# Shaping a minibinder for a DUF192 protein

The target is a DUF192 domain-containing protein from Cytophagales, or possibly one domain of it: MWITPLKPTNLKILSNHHQEQPIVELDIDGKMHRLLVADHPYAWQQGLMHYRELTQADGMLFIFPVKDYHSFWNQNTFMDLDIYWVADHTIVGTAFLPSIEKTGKVVSVASPEPVEWVIEVVRK

The starting binder has 66 residues: GFIFDYEDGPAPPSEDDAEIFPPELLEGPDPEERYVIRYLRRLVREKGVSPEKTQRLLRLYRRARQ

The two are predicted to dock like this:
């Protein structure tokens, strides 16, 4: 499983209450993905909450300042998300977060080891 | 999205916060910000992240929340 070095592409993301987020391209399992970048606490907190579809990107790359065990949940999340846990540019695990409308309650998943990147990909 | 630590309800202020954050960064009334502060304090104490970096991250949180 391979991750190609990122080349950031700064597309303007028109959002109501969200700051501009850069978009980067990342090859995941041989398929190129466009990912919004979350590199600060508000973006980490918001994630893909409230979206019913995502048209500007395929998902979101979360960048944390250190490796740690990270937990992700489906609060206010209306799309199904494939989760990739990444340590040192290597996928070390995966998980799945269904839309909260499917689970009927908040559920969460945790990284299997300390990671500094987490990727949410909208499942089609 | 990412889970800050919610296990004990709203995070109470800590005397140690003043050692990491200047007073103007601690005056926000937002309860959610206390979870961010607790997380950032843990990064300084347990993971070796510089206080200056955590202050910048907290400023970014406050700016983006608006």
């Amino acid at each position: 499983m391979w991750i190609t070095p990122l080349k950031p592409t700064n597309l303007k993301i028109l959002s109501n209450h969200h700051q501009e987020q850069p978009i980067v391209e990342l090859d995941i399992d041989g398929k190129m993905h466009r990912l919004l970048v979350a590199d600060h606490p508000y973006a980490w907190q918001q994630g893909l909450m409230h979206y019913r579809e995502l048209t500007q990107a395929d998902g979101m790359l979360f960048i944390f300042p250190v490796k740690d065990y990270h937990s992700f949940w489906n609060q206010n999340t209306f799309m199904d998300l494939d989760i990739y846990w990444v340590a040192d540019h290597t996928i070390v695990g995966t998980a799945f977060l269904p839309s909260i409308e499917k689970t009927g309650k908040v559920v969460s998943v945790a990284s299997p080891e300390p990671v500094e990147w987490v990727i949410e990909v909208v499942r089609k | 999205g990412f889970i800050f630590d919610y296990e004990d309800g709203p995070a109470p202020p800590s005397e140690d916060d003043a050692e990491i954050f200047p007073p103007e960064l601690l005056e926000g009334p937002d309860p959610e910000e206390r979870y961010v502060i607790r997380y950032l304090r843990r990064l300084v104490r347990e993971k070796g992240v510089s206080p200056e970096k955590t202050q910048r991250l907290l400023r970014l949180y406050r700016r983006a929340r608006q």

The site combines a helical stretch of the target (P41, Y42, W44, Q45), strands bearing F64, S71, F72 and W73, and loops carrying H40, P65, V66 and D68. The binder's N-terminal loop forms backbone hydrogen bonds with target W44, S71 and W73. Its helix 2 reaches D68, and its helix 3 lies over H40, P41 and Y42. Every structure here is computed, and every effect on binding reflects how a structure prediction model rates that variant's interface, with nothing measured.

Changes are always to the binder, and each design is compared with the working design, the best so far.

## The binder's loops and their surroundings

What happens with F2→Y/K47→A/K53→F? The predicted effect is strongly negative. Binder F2 had nestled among target W44, F64, H70 and F72, K47 had formed a salt bridge with target D68, and K53 had grazed target P65. A hydroxyl among the rings or the missing charge could be costly, but the model cannot place this design reliably, and the causes cannot be separated.

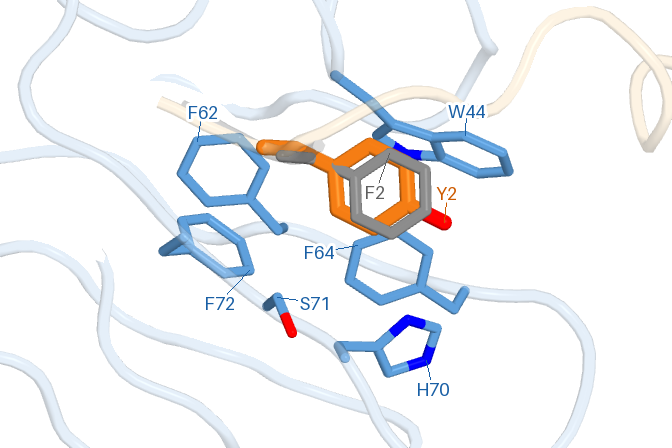
F2→Y is shown with target W44, F64, H70 and F72, with the old side chain gray, the new one orange and target residues blue. The close-ups each come from a single predicted structure, whose polar contacts are dashed; only those that persist from model to model count as bonds in the text.

How about E32→P/E33→A, in the loop before helix 2? Here the predicted effect is positive, and this becomes the working design. Binder E32 only brushed target Q45, and neither E33 nor the replacements keep a steady contact. Proline may stiffen the loop, or shedding two negative charges may help, but the contacts offer no explanation.

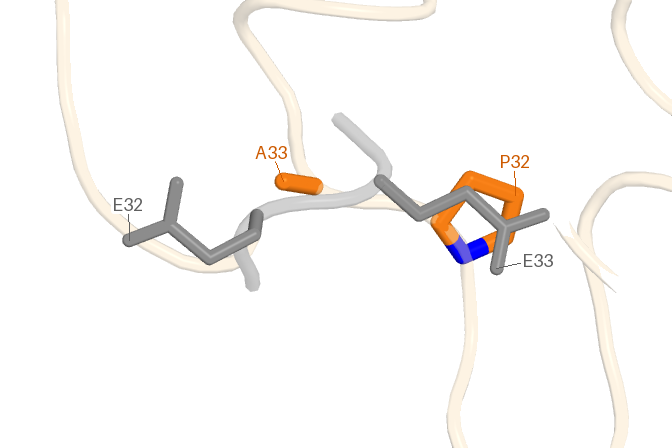
E32→P/E33→A is shown with the old binder laid onto the new pose and no target residue close enough to draw.

## Along helices 2 and 3

What does Y35→E/L57→M do? Its predicted effect is sharply negative. Binder Y35 had hydrogen-bonded to target Q45, while L57 rested on target H40 and P41. Glutamate lacks tyrosine's reach and methionine is floppier than leucine, so either could unsettle the fit. No dependable pose emerges to tell us more.

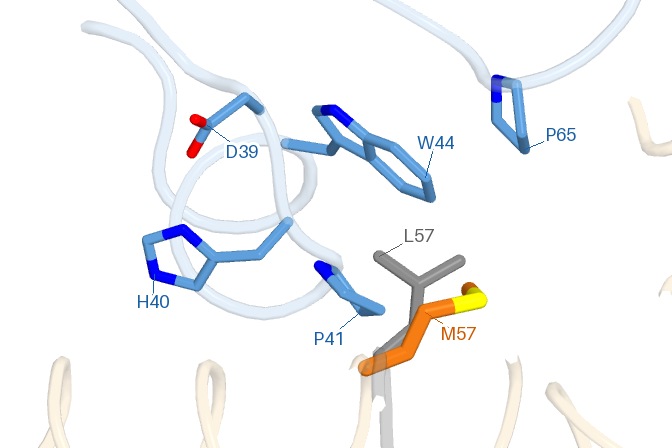
L57→M is laid onto the earlier design's pose, near target H40, P41, W44 and P65.

Does L60→I/R65→K matter? The predicted effect is neutral, so the working design stays. Binder residue 60 still lies against target H40, and residue 65 against target Y42. Both changes preserve the side chain's character, which seems to be enough here.

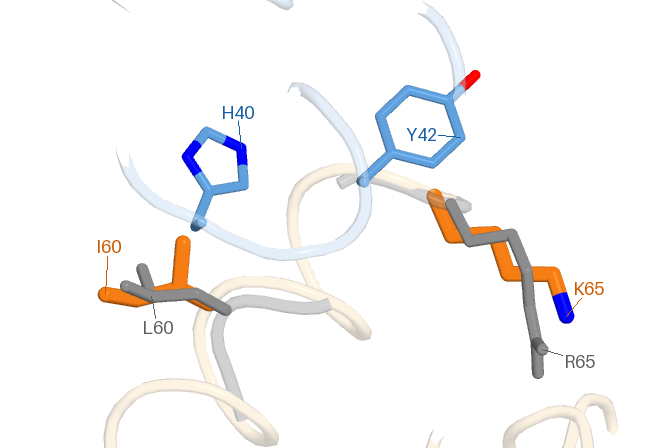
L60→I/R65→K is shown beside target H40 and Y42.

What about K47→A alone? The prediction is strongly negative. Alanine still touches target V66, but the salt bridge to target D68 is gone. With the change isolated, we can infer that a long, positive side chain matters here, and that its loss may account for much of the first design's decline.

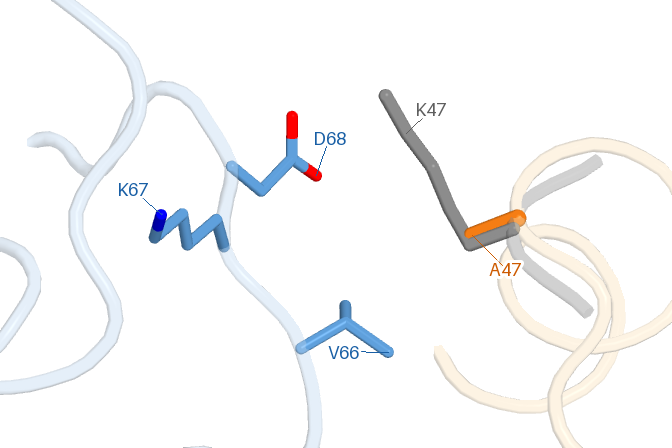
K47→A is shown with target V66, K67 and D68.

And T54→A, within helix 3? The predicted effect is positive, and the change joins the working design. Neither residue makes steady contact with the target, yet binder L57 now also reaches target W44. Alanine favors helices more than threonine does, so it may help seat this one.

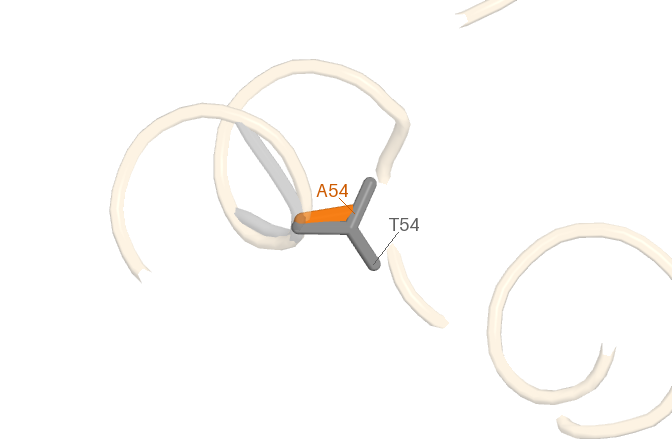
T54→A is shown with no target residue near enough to draw.

## Around target W44 and W73

What follows from F2→V? The predicted effect is negative. Valine keeps the backbone hydrogen bond to target W44 and still touches W44, F64 and F72, but no longer reaches H70. The smaller side chain probably underfills this aromatic patch.

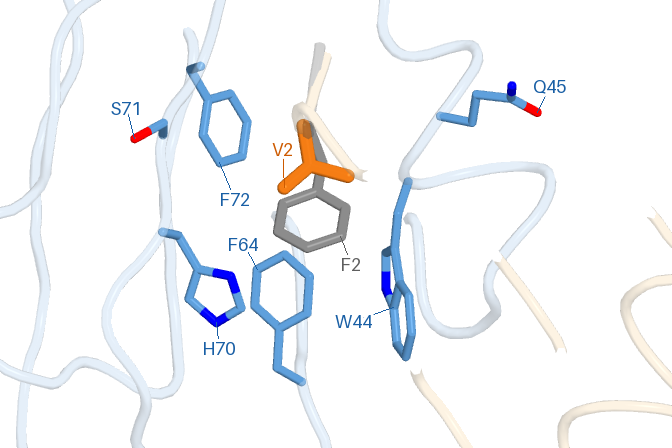
F2→V is shown among target W44, F64, H70 and F72.

How does F2→W/K47→R/L60→E fare? The predicted effect is heavily negative. Tryptophan adds a hydrogen bond to target H70, arginine keeps the D68 salt bridge and bonds to the backbone of target K67, and glutamate still lies on target H40. However, binder F4 loses target P41, and binder L57 loses target W44. The new hydrogen bonds may come at the expense of packing, though no single change can be blamed.

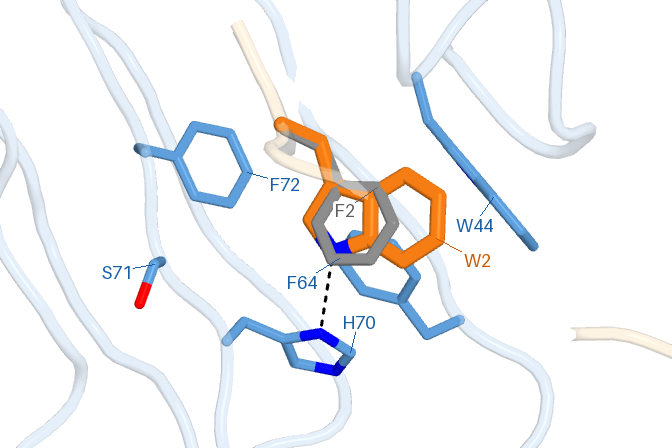
F2→W is shown with target W44, F64, H70 and F72.

What happens with Y39→S? The predicted effect is large and negative. In the working design, binder Y39 only skims target W44, F64 and H70, yet with serine the model finds no convincing placement. The ring may fill space at the edge of the patch or brace the binder itself, roles that its light contacts would understate.

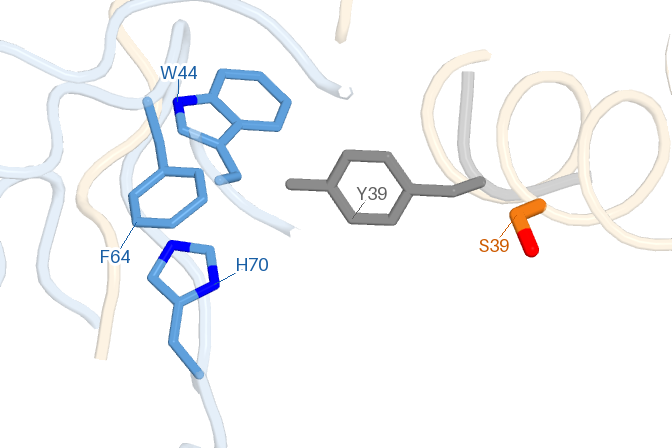
Y39→S is laid onto the earlier design's pose, beside target W44, F64 and H70.

What do we get from I3→R/P31→E? A negative predicted effect. Arginine preserves the backbone bond to target S71 and the packing on S71 and W73, while exchanging contact with F72 for a hydrogen bond to target S108. Position 31 has no steady contact either way, but binder Y35 loses its bond to target Q45. Removing the proline may loosen the approach to helix 2, though either change could be responsible.

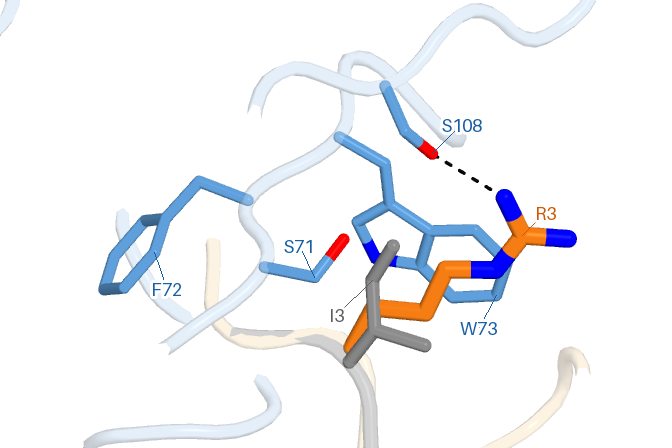
I3→R is shown with target S71, F72, W73 and S108.

And F2→W by itself? The predicted effect is negative, though milder than in the earlier combination. Tryptophan keeps phenylalanine's partners and hydrogen-bonds to target H70, but binder L57 again leaves target W44. Taken with valine, this suggests that phenylalanine is about the size the patch accommodates.

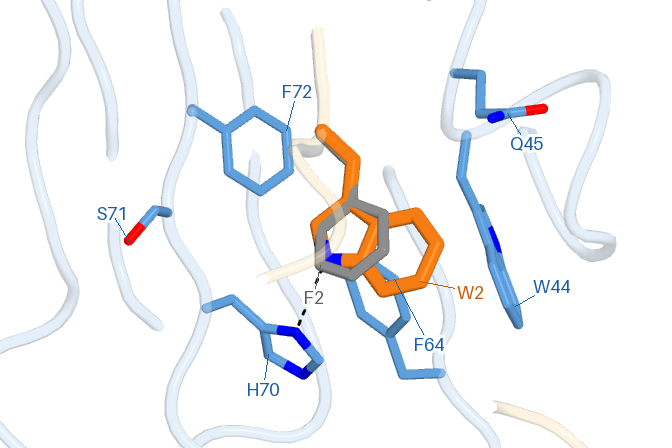
F2→W is shown among target W44, F64, H70 and F72.

## The rim, from target Q45 to D68

Where does Y35→F/K53→L/L57→V lead? To a strongly negative predicted effect. Without its hydroxyl, binder residue 35 cannot hydrogen-bond to target Q45. Leucine at 53 touches target P65 as lysine did, but valine at 57 keeps only P41, where leucine also reached target H40, W44 and P65. Binder L43 gains contact with target V66, apparently too little to offset the two losses.

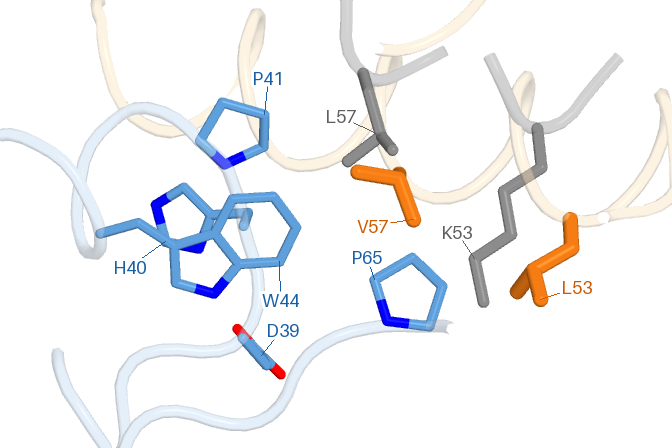
L57→V/K53→L is shown with target H40, P41, W44 and P65.

What about V49→G, in the loop between helices 2 and 3? Again the predicted effect is strongly negative. Valine lightly touched target P65 and V66, whereas glycine grazes only V66, and binder L57 loses target W44. Glycine's flexibility and lack of a side chain may let helix 3 drift.

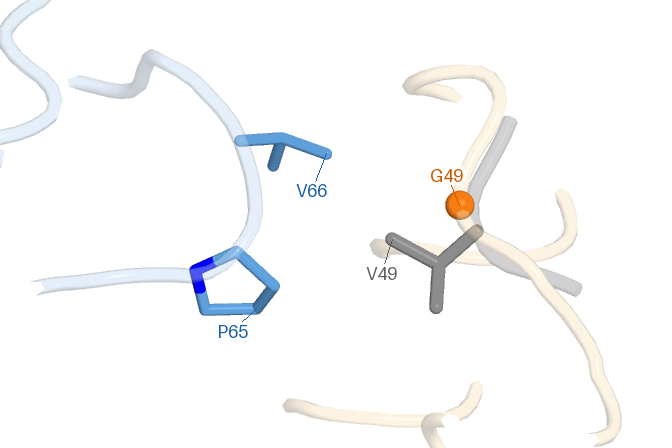
V49→G is shown next to target P65 and V66.

How does F2→W/Y35→R/L60→E compare? The prediction is markedly negative. Tryptophan again bonds to target H70 and glutamate stays on target H40, but arginine gives up the bond to target Q45 and finds no steady partner. Binder F4 and L57 again lose target P41 and W44, respectively. Both designs pairing tryptophan with E60 fare worse than tryptophan alone, which casts suspicion on the glutamate without isolating it.

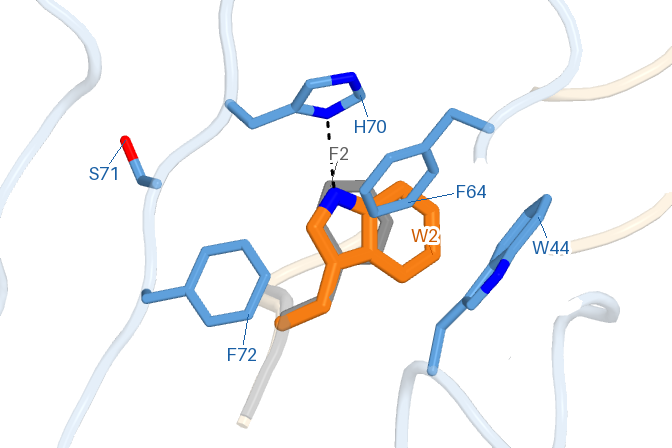
F2→W is shown beside target W44, F64, H70 and F72.

What comes of Y35→L/R42→A/K47→Q? The predicted effect is deeply negative. Binder R42 and K47 had both formed salt bridges with target D68, and Y35 had bonded to target Q45. The replacements cannot form those salt bridges or that hydrogen bond, which plausibly explains why no trustworthy pose remains.

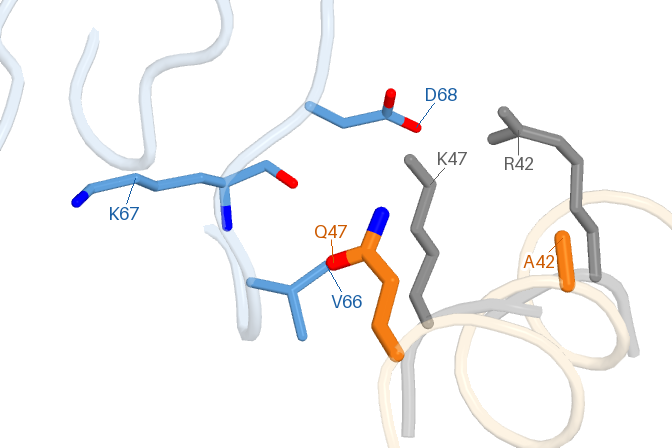
K47→Q/R42→A is laid onto the earlier design's pose, near target V66, K67 and D68.

What does I3→R/P51→I/K53→E bring? The predicted effect is positive, and all three changes enter the working design. Arginine again trades target F72 for a hydrogen bond to S108. Position 51 has no steady contact before or after, and E53 eases away from target P65 while binder V49 settles onto it. Since I3→R also appeared in a weaker design, it cannot take the credit alone, and the start of helix 3 may simply sit better.

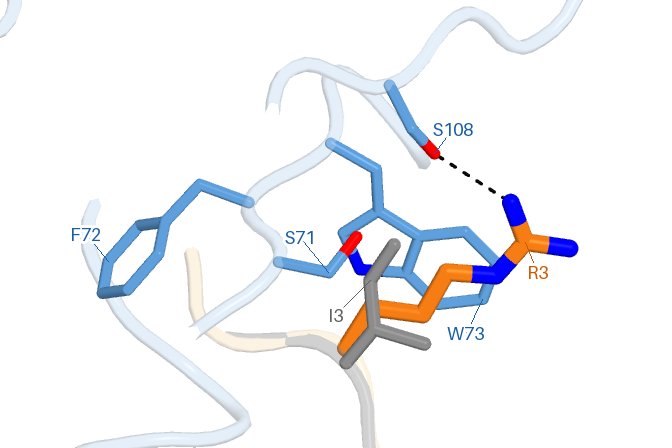
I3→R is shown alongside target S71, F72, W73 and S108.

## What the target wants

The best design overall carries I3→R/E32→P/E33→A/P51→I/K53→E/T54→A. Its predicted interface is confident and rates far above the starting one: GFRFDYEDGPAPPSEDDAEIFPPELLEGPDPPARYVIRYLRRLVREKGVSIEEAQRLLRLYRRARQ

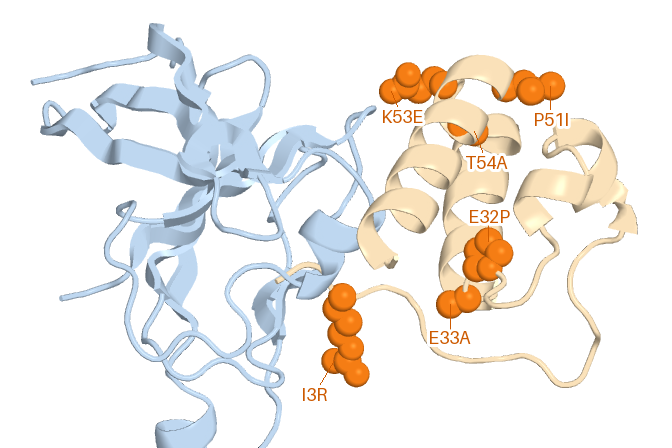
The whole final complex has the target pale blue, the binder pale orange and the side chains that differ from the start as orange spheres.

The predictions favor an N-terminal loop held by backbone hydrogen bonds to the target, with phenylalanine at binder position 2, rather than valine or tryptophan, among target W44, F64, H70 and F72. On helix 2 they favor the ring of Y39 beside target W44 and the positive charge of K47 facing target D68. Binder R42, which also meets D68, and Y35, whose hydroxyl meets target Q45, look worth keeping, though neither is changed alone.

Further along, they favor a hydrophobic V49 against target P65 and V66 and, on evidence from combined changes, leucine at 57 spanning target H40, P41, W44 and P65. Binder Y61 covers target P41 and Y42, while positions 60 and 65 tolerate conservative swaps.

The predictions argue against shrinking these anchors, removing the charges facing D68, or giving up packing for an extra hydrogen bond. Every modelled gain includes changes at positions with little or no target contact, so the loops and helix residues supporting the interface deserve attention too.